# Fitting a minibinder to an Actinophytocola DUF3558 protein

This site on a DUF3558 domain-containing protein from Actinophytocola mixes greasy side chains with charges and hydroxyls, across strands and their neighboring loops. A binder has to cover the hydrophobic surface without leaving polar groups cut off from water and unpaired.

Target sequence: MTRAVTKVALFLGAAGLTVLTACGGESTAGEPAATDPPASTSAEAGSPPSSEDESGDYSLSDLCGLLTAEEAEDMGAAAPGRPGNSISDGHPICTWSNETSLVVRLQEGRDLATVRPSDDVTVTETTVAGVPAIKVRTASINACEIAVETASDNLVGASAAPLSAGEGKYDPCVVADEFAAIVVPRVKDL

Starting minibinder: RRRRRRRRRRRRRIVRLAREVLEENGGSVSRDAVINYLLEFFFGFGTVSVREFLSLLDELVKENQ

A model of the two together, with the target as the first chain:
Amino acid sequence: MTRAVTKVALFLGAAGLTVLTACGGESTAGEPAATDPPASTSAEAGSPPSSEDESGDYSLSDLCGLLTAEEAEDMGAAAPGRPGNSISDGHPICTWSNETSLVVRLQEGRDLATVRPSDDVTVTETTVAGVPAIKVRTASINACEIAVETASDNLVGASAAPLSAGEGKYDPCVVADEFAAIVVPRVKDL
Amino acid sequence: RRRRRRRRRRRRRIVRLAREVLEENGGSVSRDAVINYLLEFFFGFGTVSVREFLSLLDELVKENQ
Repeated sequence: MTRAVTKVALFLGAAGLTVLTACGGESTAGEPAATDPPASTSAEAGSPPSSEDESGDYSLSDLCGLLTAEEAEDMGAAAPGRPGNSISDGHPICTWSNETSLVVRLQEGRDLATVRPSDDVTVTETTVAGVPAIKVRTASINACEIAVETASDNLVGASAAPLSAGEGKYDPCVVADEFAAIVVPRVKDL
Repeated sequence: RRRRRRRRRRRRRIVRLAREVLEENGGSVSRDAVINYLLEFFFGFGTVSVREFLSLLDELVKENQ
């Protein structure tokens, strides 16, 4: 799998951000003069993406701040993430999905030693951001998860699987590696 | 004896989880939704077979028809 340089494409848009105040509009051209329009474009102009300070907002109660929209799209999913709690034990999660599903979870009181291989599940040791981790592949659903223990016996899991729209387009373990490399440094202080 | 008790307890947990998934989704579940739920459960199913969960879920969906 060759996955060169995909990350770079997004930043072309950043350079054009100053232009987007004209929002395709180009004002285009538009008919600024537009004799007709009530020209209420200023209402839209008041929307600098005020919300886009995602760094530093990570908490146990809001795992959906761990990815930007661009990061989620780069891994085949879409923003916004969907916050939730696992029905198995209530631990917090966030899910981003589109062609892939990405789920980050935070579980208190778990350790990696309880994860066991089977004929459907392969477990390998790895590292993420210099931290020991396990990589867990579940063949029956073509899914992969990277899990690390933080201090205090908390466990962070970052899992990925292609959904039907992404079938054949993604390697779940490559995506999970990228996902974990992004989110683990952002939650390690938790 | 001990192994049989653990297998029976684990199966009851799997059935309960599968039933909860169906109830949250109104009695039917798309394949993509199942994958999403399984990603959420991953370490909760460390002692639970994903294949067994999928089989039970399929049976419960048919019972709701």

All structures and outcomes here are computed predictions, not measurements. Each mutant is built on the working design, the best so far. Binder residues run from 1 to 65, and all higher numbers belong to the target.

## Asp32 to Val, Glu40 to Tyr, Gly46 to Tyr

For this mutant, predicted binding strength shrinks sharply. In helix 2, Asp32 hydrogen-bonds to target Ser164 and rests against Leu163, while Glu40 lies on Ile93; loop residue Gly46 only grazes Arg116. Valine cannot make those side-chain hydrogen bonds, which may contribute, but there is no reliable pose to check.

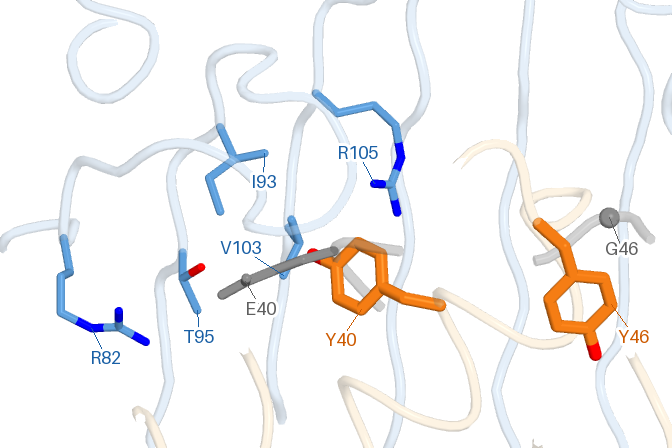
Glu40 to Tyr and Gly46 to Tyr, overlaid on the earlier pose, with old side chains gray, new ones orange, and target residues including Arg82, Ile93 and Arg105 blue. Only one of the repeated predictions is pictured each time, with dashes for its possible hydrogen bonds; the text follows the consensus of the predictions, so the two can differ.

## Glu20 to Lys, Leu39 to Ile, Phe43 to Ile

Grafting these changes onto the working design leaves its modelled grip about the same, so they are not kept. Ile39 holds target Val103 and Ser159, gives up Ser101, Ala160 and Ala161, and adds a backbone hydrogen bond to Arg105. New packing, of Lys20 on Ile87 and Ile43 on Val115, may offset the losses.

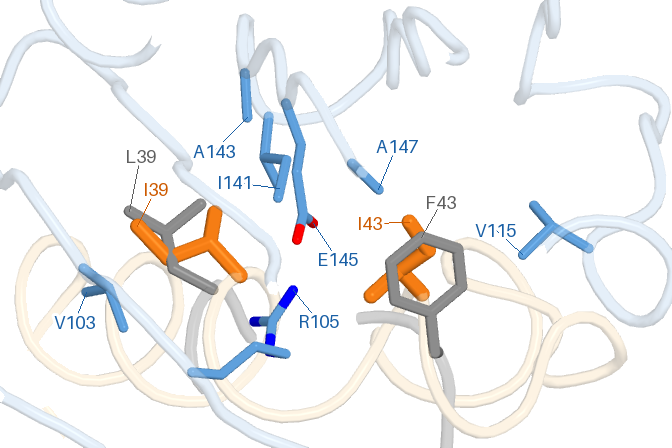
Leu39 to Ile and Phe43 to Ile, with target Val103, Arg105, Val115 and Glu145.

## Asp32 to Phe, Phe42 to His, Gly44 to Trp

Think of this set as a large downgrade to predicted binding. Asp32 again loses its carboxylate, and the loop changes where it only brushed target Arg105 and Arg110. The mutant cannot be placed confidently, so lost hydrogen bonds and tryptophan's bulk are only suspects.

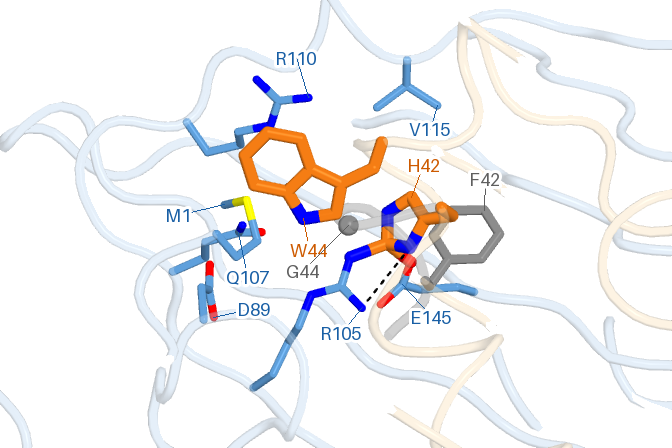
Gly44 to Trp and Phe42 to His, with target Arg105, Arg110 and Glu145.

## Phe42 to Asn, Phe43 to Met, Gly46 to Tyr

The expected effect is that binding gets neither stronger nor weaker. Flexible Met43 takes over the ring's contact with target Glu145, while Asn42 and Tyr46 stay peripheral. Backbone hydrogen bonds to Ser86, Ser88 and Asp120 appear, perhaps balancing the lost salt bridge from Arg51 to Asp120.

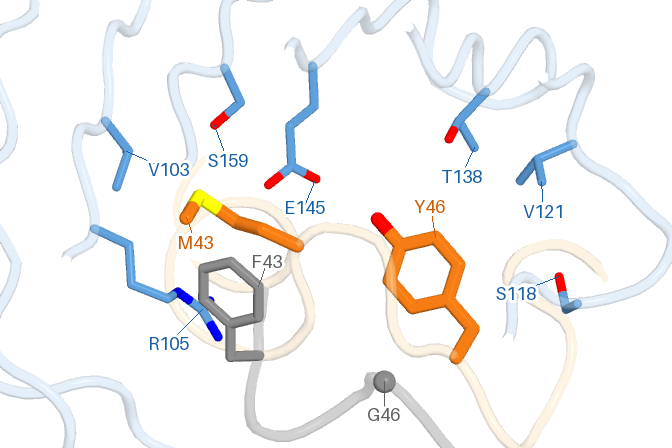
Phe43 to Met and Gly46 to Tyr, with target Ser118 and Glu145 and the old binder overlaid on the new pose.

## Leu39 to Tyr, Phe43 to His, Val50 to Tyr

Against the target, this form is predicted to perform far worse than the working design. Leu39 sat among small strand residues, Phe43 on Glu145, and helix 3's Val50 on Thr138. The tyrosines may be too large for these seats, though the pose is uncertain.

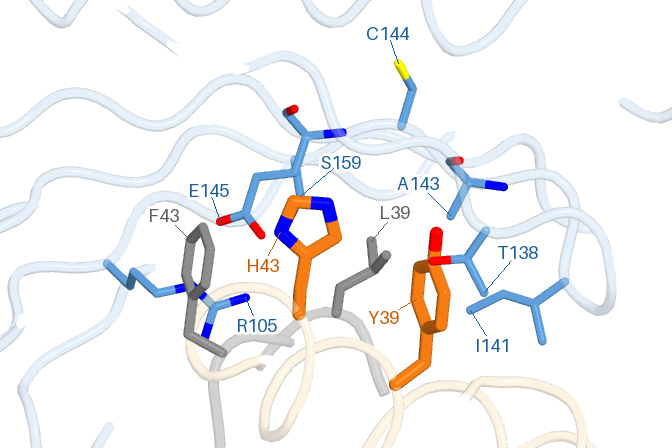
Leu39 to Tyr and Phe43 to His, overlaid on the earlier pose, with target Glu145 and Ser159.

## Leu17 to Lys, Asp32 to Leu, Phe43 to Tyr, Gly44 to Ala

Here computed affinity is greatly diminished, with no trustworthy pose. Helix 1 acquires a charge where Leu17 met target Ser88, and the loop gains bulk. Another hydrophobic replacement for Asp32 points toward the Ser164 hydrogen bonds, without isolating them.

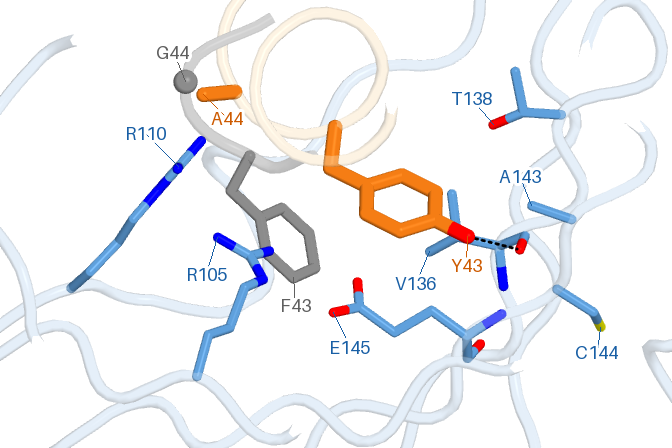
Phe43 to Tyr and Gly44 to Ala, with target Arg105, Arg110 and Glu145.

## Phe42 to Leu, Gly44 to Asn, Arg51 to His

For this mutant, predicted binding strength persists at about the same level. In a shifted pose, Leu42 replaces Val50 on target Thr138, and Asn44 hydrogen-bonds to His91 and Arg110. These gains may compensate for the Asp120 salt bridge, which the shorter, mostly neutral histidine gives up.

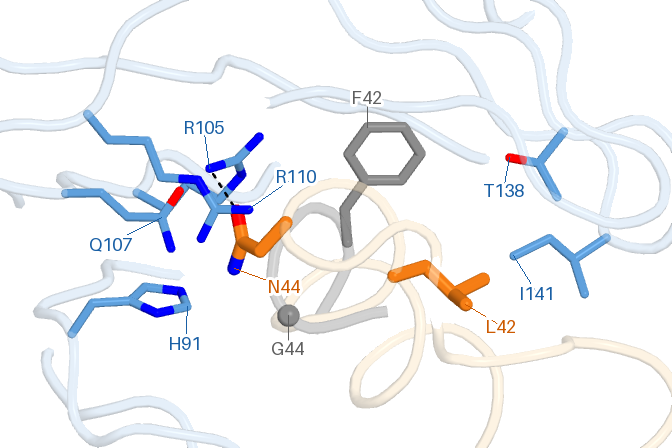
Gly44 to Asn and Phe42 to Leu, with target His91, Arg110 and Thr138 and the old binder overlaid on the new pose.

## Glu20 to Gln, Asp32 to Glu, Phe42 to Tyr, Arg51 to Lys

Grafting on these conservative changes loosens the modelled grip. Positions 20 and 42 made only glancing contacts, and lysine keeps the charge that paired with target Asp120. Glutamate's extra methylene could misplace the carboxylate at Ser164, but no dependable pose confirms it.

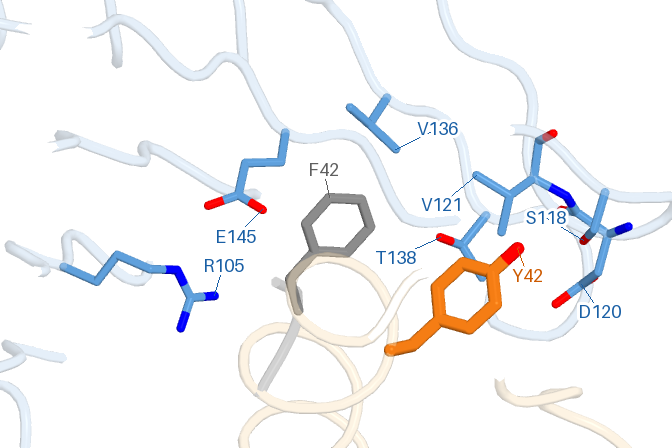
Phe42 to Tyr, overlaid on the earlier pose, with target Arg105, Val136 and Glu145.

## Asn36 to Thr, Tyr37 to Phe, Gly44 to Pro

Think of these as neutral changes for predicted binding. Thr36 preserves the hydrogen bond to target Ser101, Phe37 covers Ile87 without a hydroxyl, and Pro44 reaches Val136. The starting sequence is still the working design.

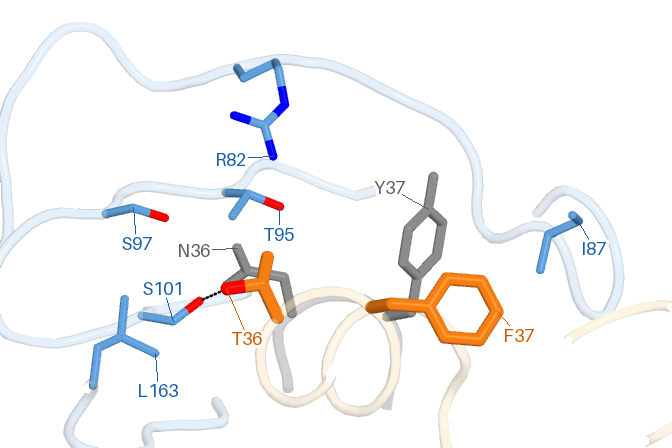
Asn36 to Thr and Tyr37 to Phe, with target Ile87 and Ser101.

## Leu17 to Tyr, Ile35 to Met, Phe42 to Tyr, Val50 to Leu

The expected effect is weaker binding. Leu17, Ile35 and Val50 lay against target Ser88, Leu163 and Thr138, respectively. Longer replacements might fit less neatly, but the pose is too uncertain to explain the loss.

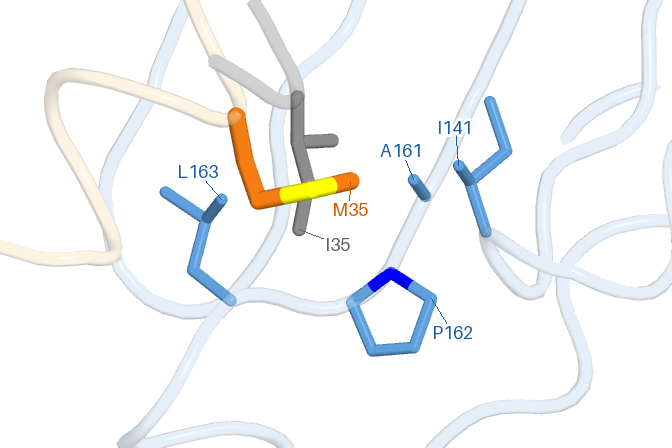
Ile35 to Met, with target Ile141, Ala161, Pro162 and Leu163.

## Val21 to Leu, Asn36 to Thr, Phe41 to Tyr

This form is predicted to perform better against the target, and becomes the working design. The contacts do not say why. Thr36 still bonds to Ser101, Tyr41 covers Ile87 and Ser88 as phenylalanine did, and Leu21 in helix 1 has no lasting contact.

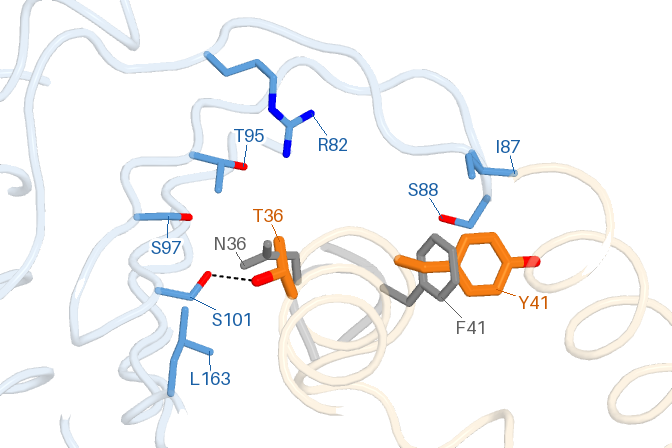
Phe41 to Tyr and Asn36 to Thr, with target Ile87, Ser88 and Ser101.

## Gly44 to Pro, Gly46 to Gln, Glu52 to Arg

Computed affinity improves, and all three changes carry forward. Pro44 trades glycine's backbone hydrogen bond to target Glu145 for packing against Val115 and Glu145. Gln46 gains a hydrogen bond to Thr138, while Arg52 finds no steady partner. Replacing two glycines may also stiffen the loop, although the earlier mutant containing Pro44 was neutral.

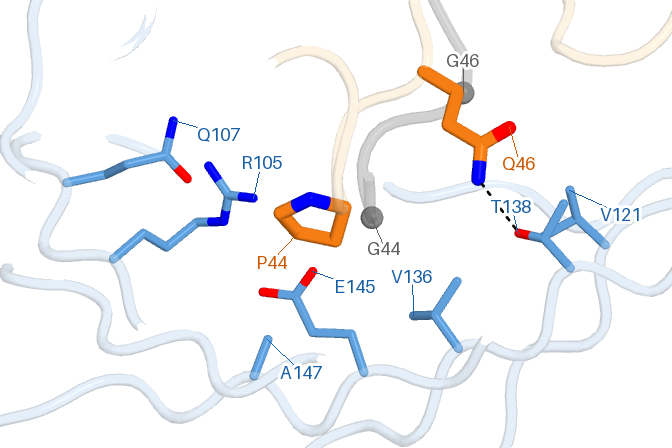
Gly44 to Pro and Gly46 to Gln, with target Val136, Thr138 and Glu145.

## Arg31 to Gln, Phe43 to Val, Phe45 to Tyr

For this mutant, predicted binding strength shrinks. Position 31 was marginal, but the smaller Val43 loses target Thr138, Ile141 and Ala143. Tyr45 leaves the patch around Leu112, Val115 and Leu155 to hydrogen-bond with Asp89, plausibly a poor exchange for hydrophobic burial.

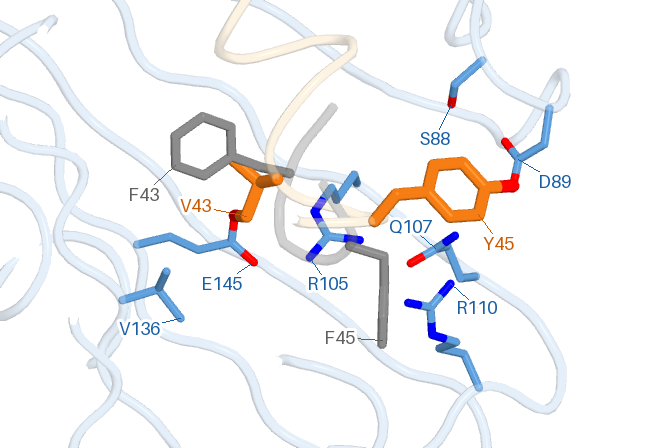
Phe45 to Tyr and Phe43 to Val, with target Ser88, Asp89, Arg105 and Glu145.

## Phe42 to Asn, Val48 to Leu, Arg51 to Lys, Leu56 to Ile

Grafting these onto the working design improves its modelled grip, and all four are kept. The pose shifts. Where Phe42 had no steady partner, Asn42 lies against target Arg105 and hydrogen-bonds to Glu145, an amide suiting this charged spot. Lys51 moves the salt bridge from Asp120 to Asp119, and Phe45 gains Ala147, though Phe43 leaves Glu145. Leu48 and Ile56 make no lasting contact. Asn42 and Lys51 each appeared earlier without a gain, so context probably matters.

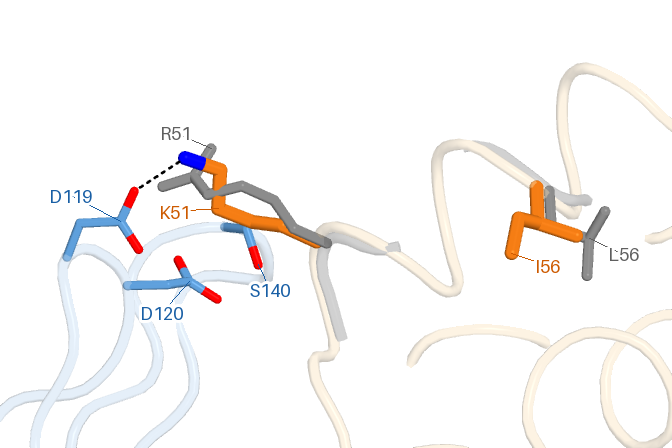
Arg51 to Lys and Leu56 to Ile, with target Asp119, Asp120 and Ser140.

## Leu39 to Tyr, Phe45 to Tyr, Leu54 to Ile

Think of this set as a large downgrade to predicted binding. Tyr45 hydrogen-bonds to target Glu145 but loses Leu112 and Ala147, Tyr39 loses Ser101 and Ala160, and Ile54 settles on Ser140. As the pose shifts, the hydrogen bonds from Thr36 to Ser101 and Glu40 to Thr95 break, suggesting that added bulk unseats helix 2.

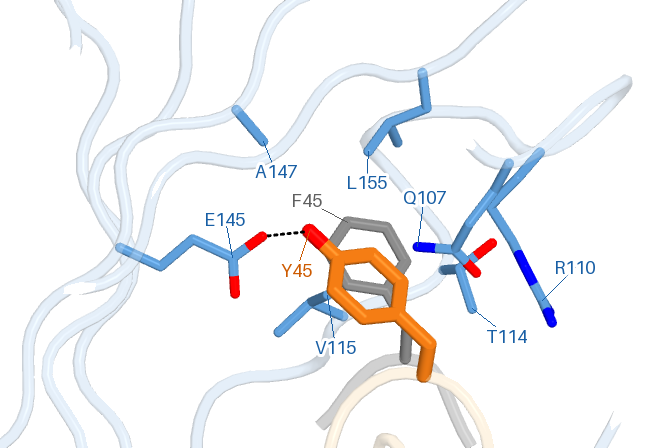
Phe45 to Tyr, with target Arg110, Val115, Glu145 and Leu155.

## What this target wants

The best design carries Leu21, Thr36, Tyr41, Asn42, Pro44, Gln46, Leu48, Lys51, Arg52 and Ile56. It is predicted to bind far better than the start, with a confidently modelled interface.

Final sequence: RRRRRRRRRRRRRIVRLARELLEENGGSVSRDAVITYLLEYNFPFQTLSVKRFLSILDELVKENQ

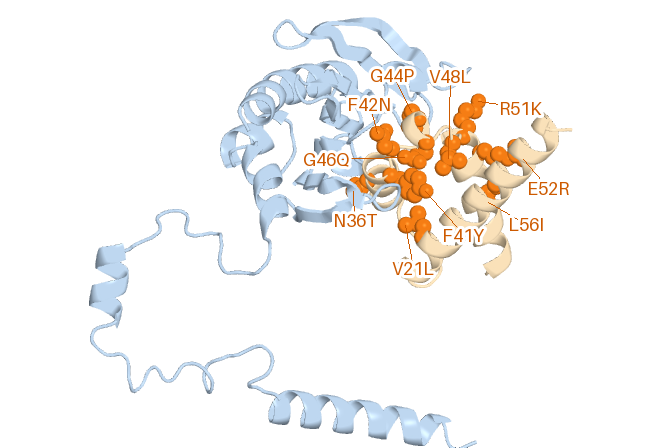
The final complex, with the target pale blue, the binder pale orange and side chains that differ from the start as orange spheres.

Along helix 2, the predictions favor aliphatic packing framed by polar contacts. Leu39 sits on target Val103 and its small neighbors, Ile35 and Leu38 cover Ile141, and aromatic Tyr41 lies on Ile87. Around them, Asp32 bonds to Ser164, Thr36 to Ser101, and Glu40 to Arg82 and Thr95.

Beyond that helix, they favor nonpolar Pro44 and Phe45 around target Val115, amides at 42 and 46 for Glu145 and Ser88, compact Val50 on Thr138, and a positive charge at 51 near Asp119 and Asp120.

They disfavor replacing Asp32, putting tyrosine at 39, 42 or 45, and enlarging Val50. Each of these recurs in mutants with weaker predicted binding, but always alongside other changes, so the individual blame remains an inference.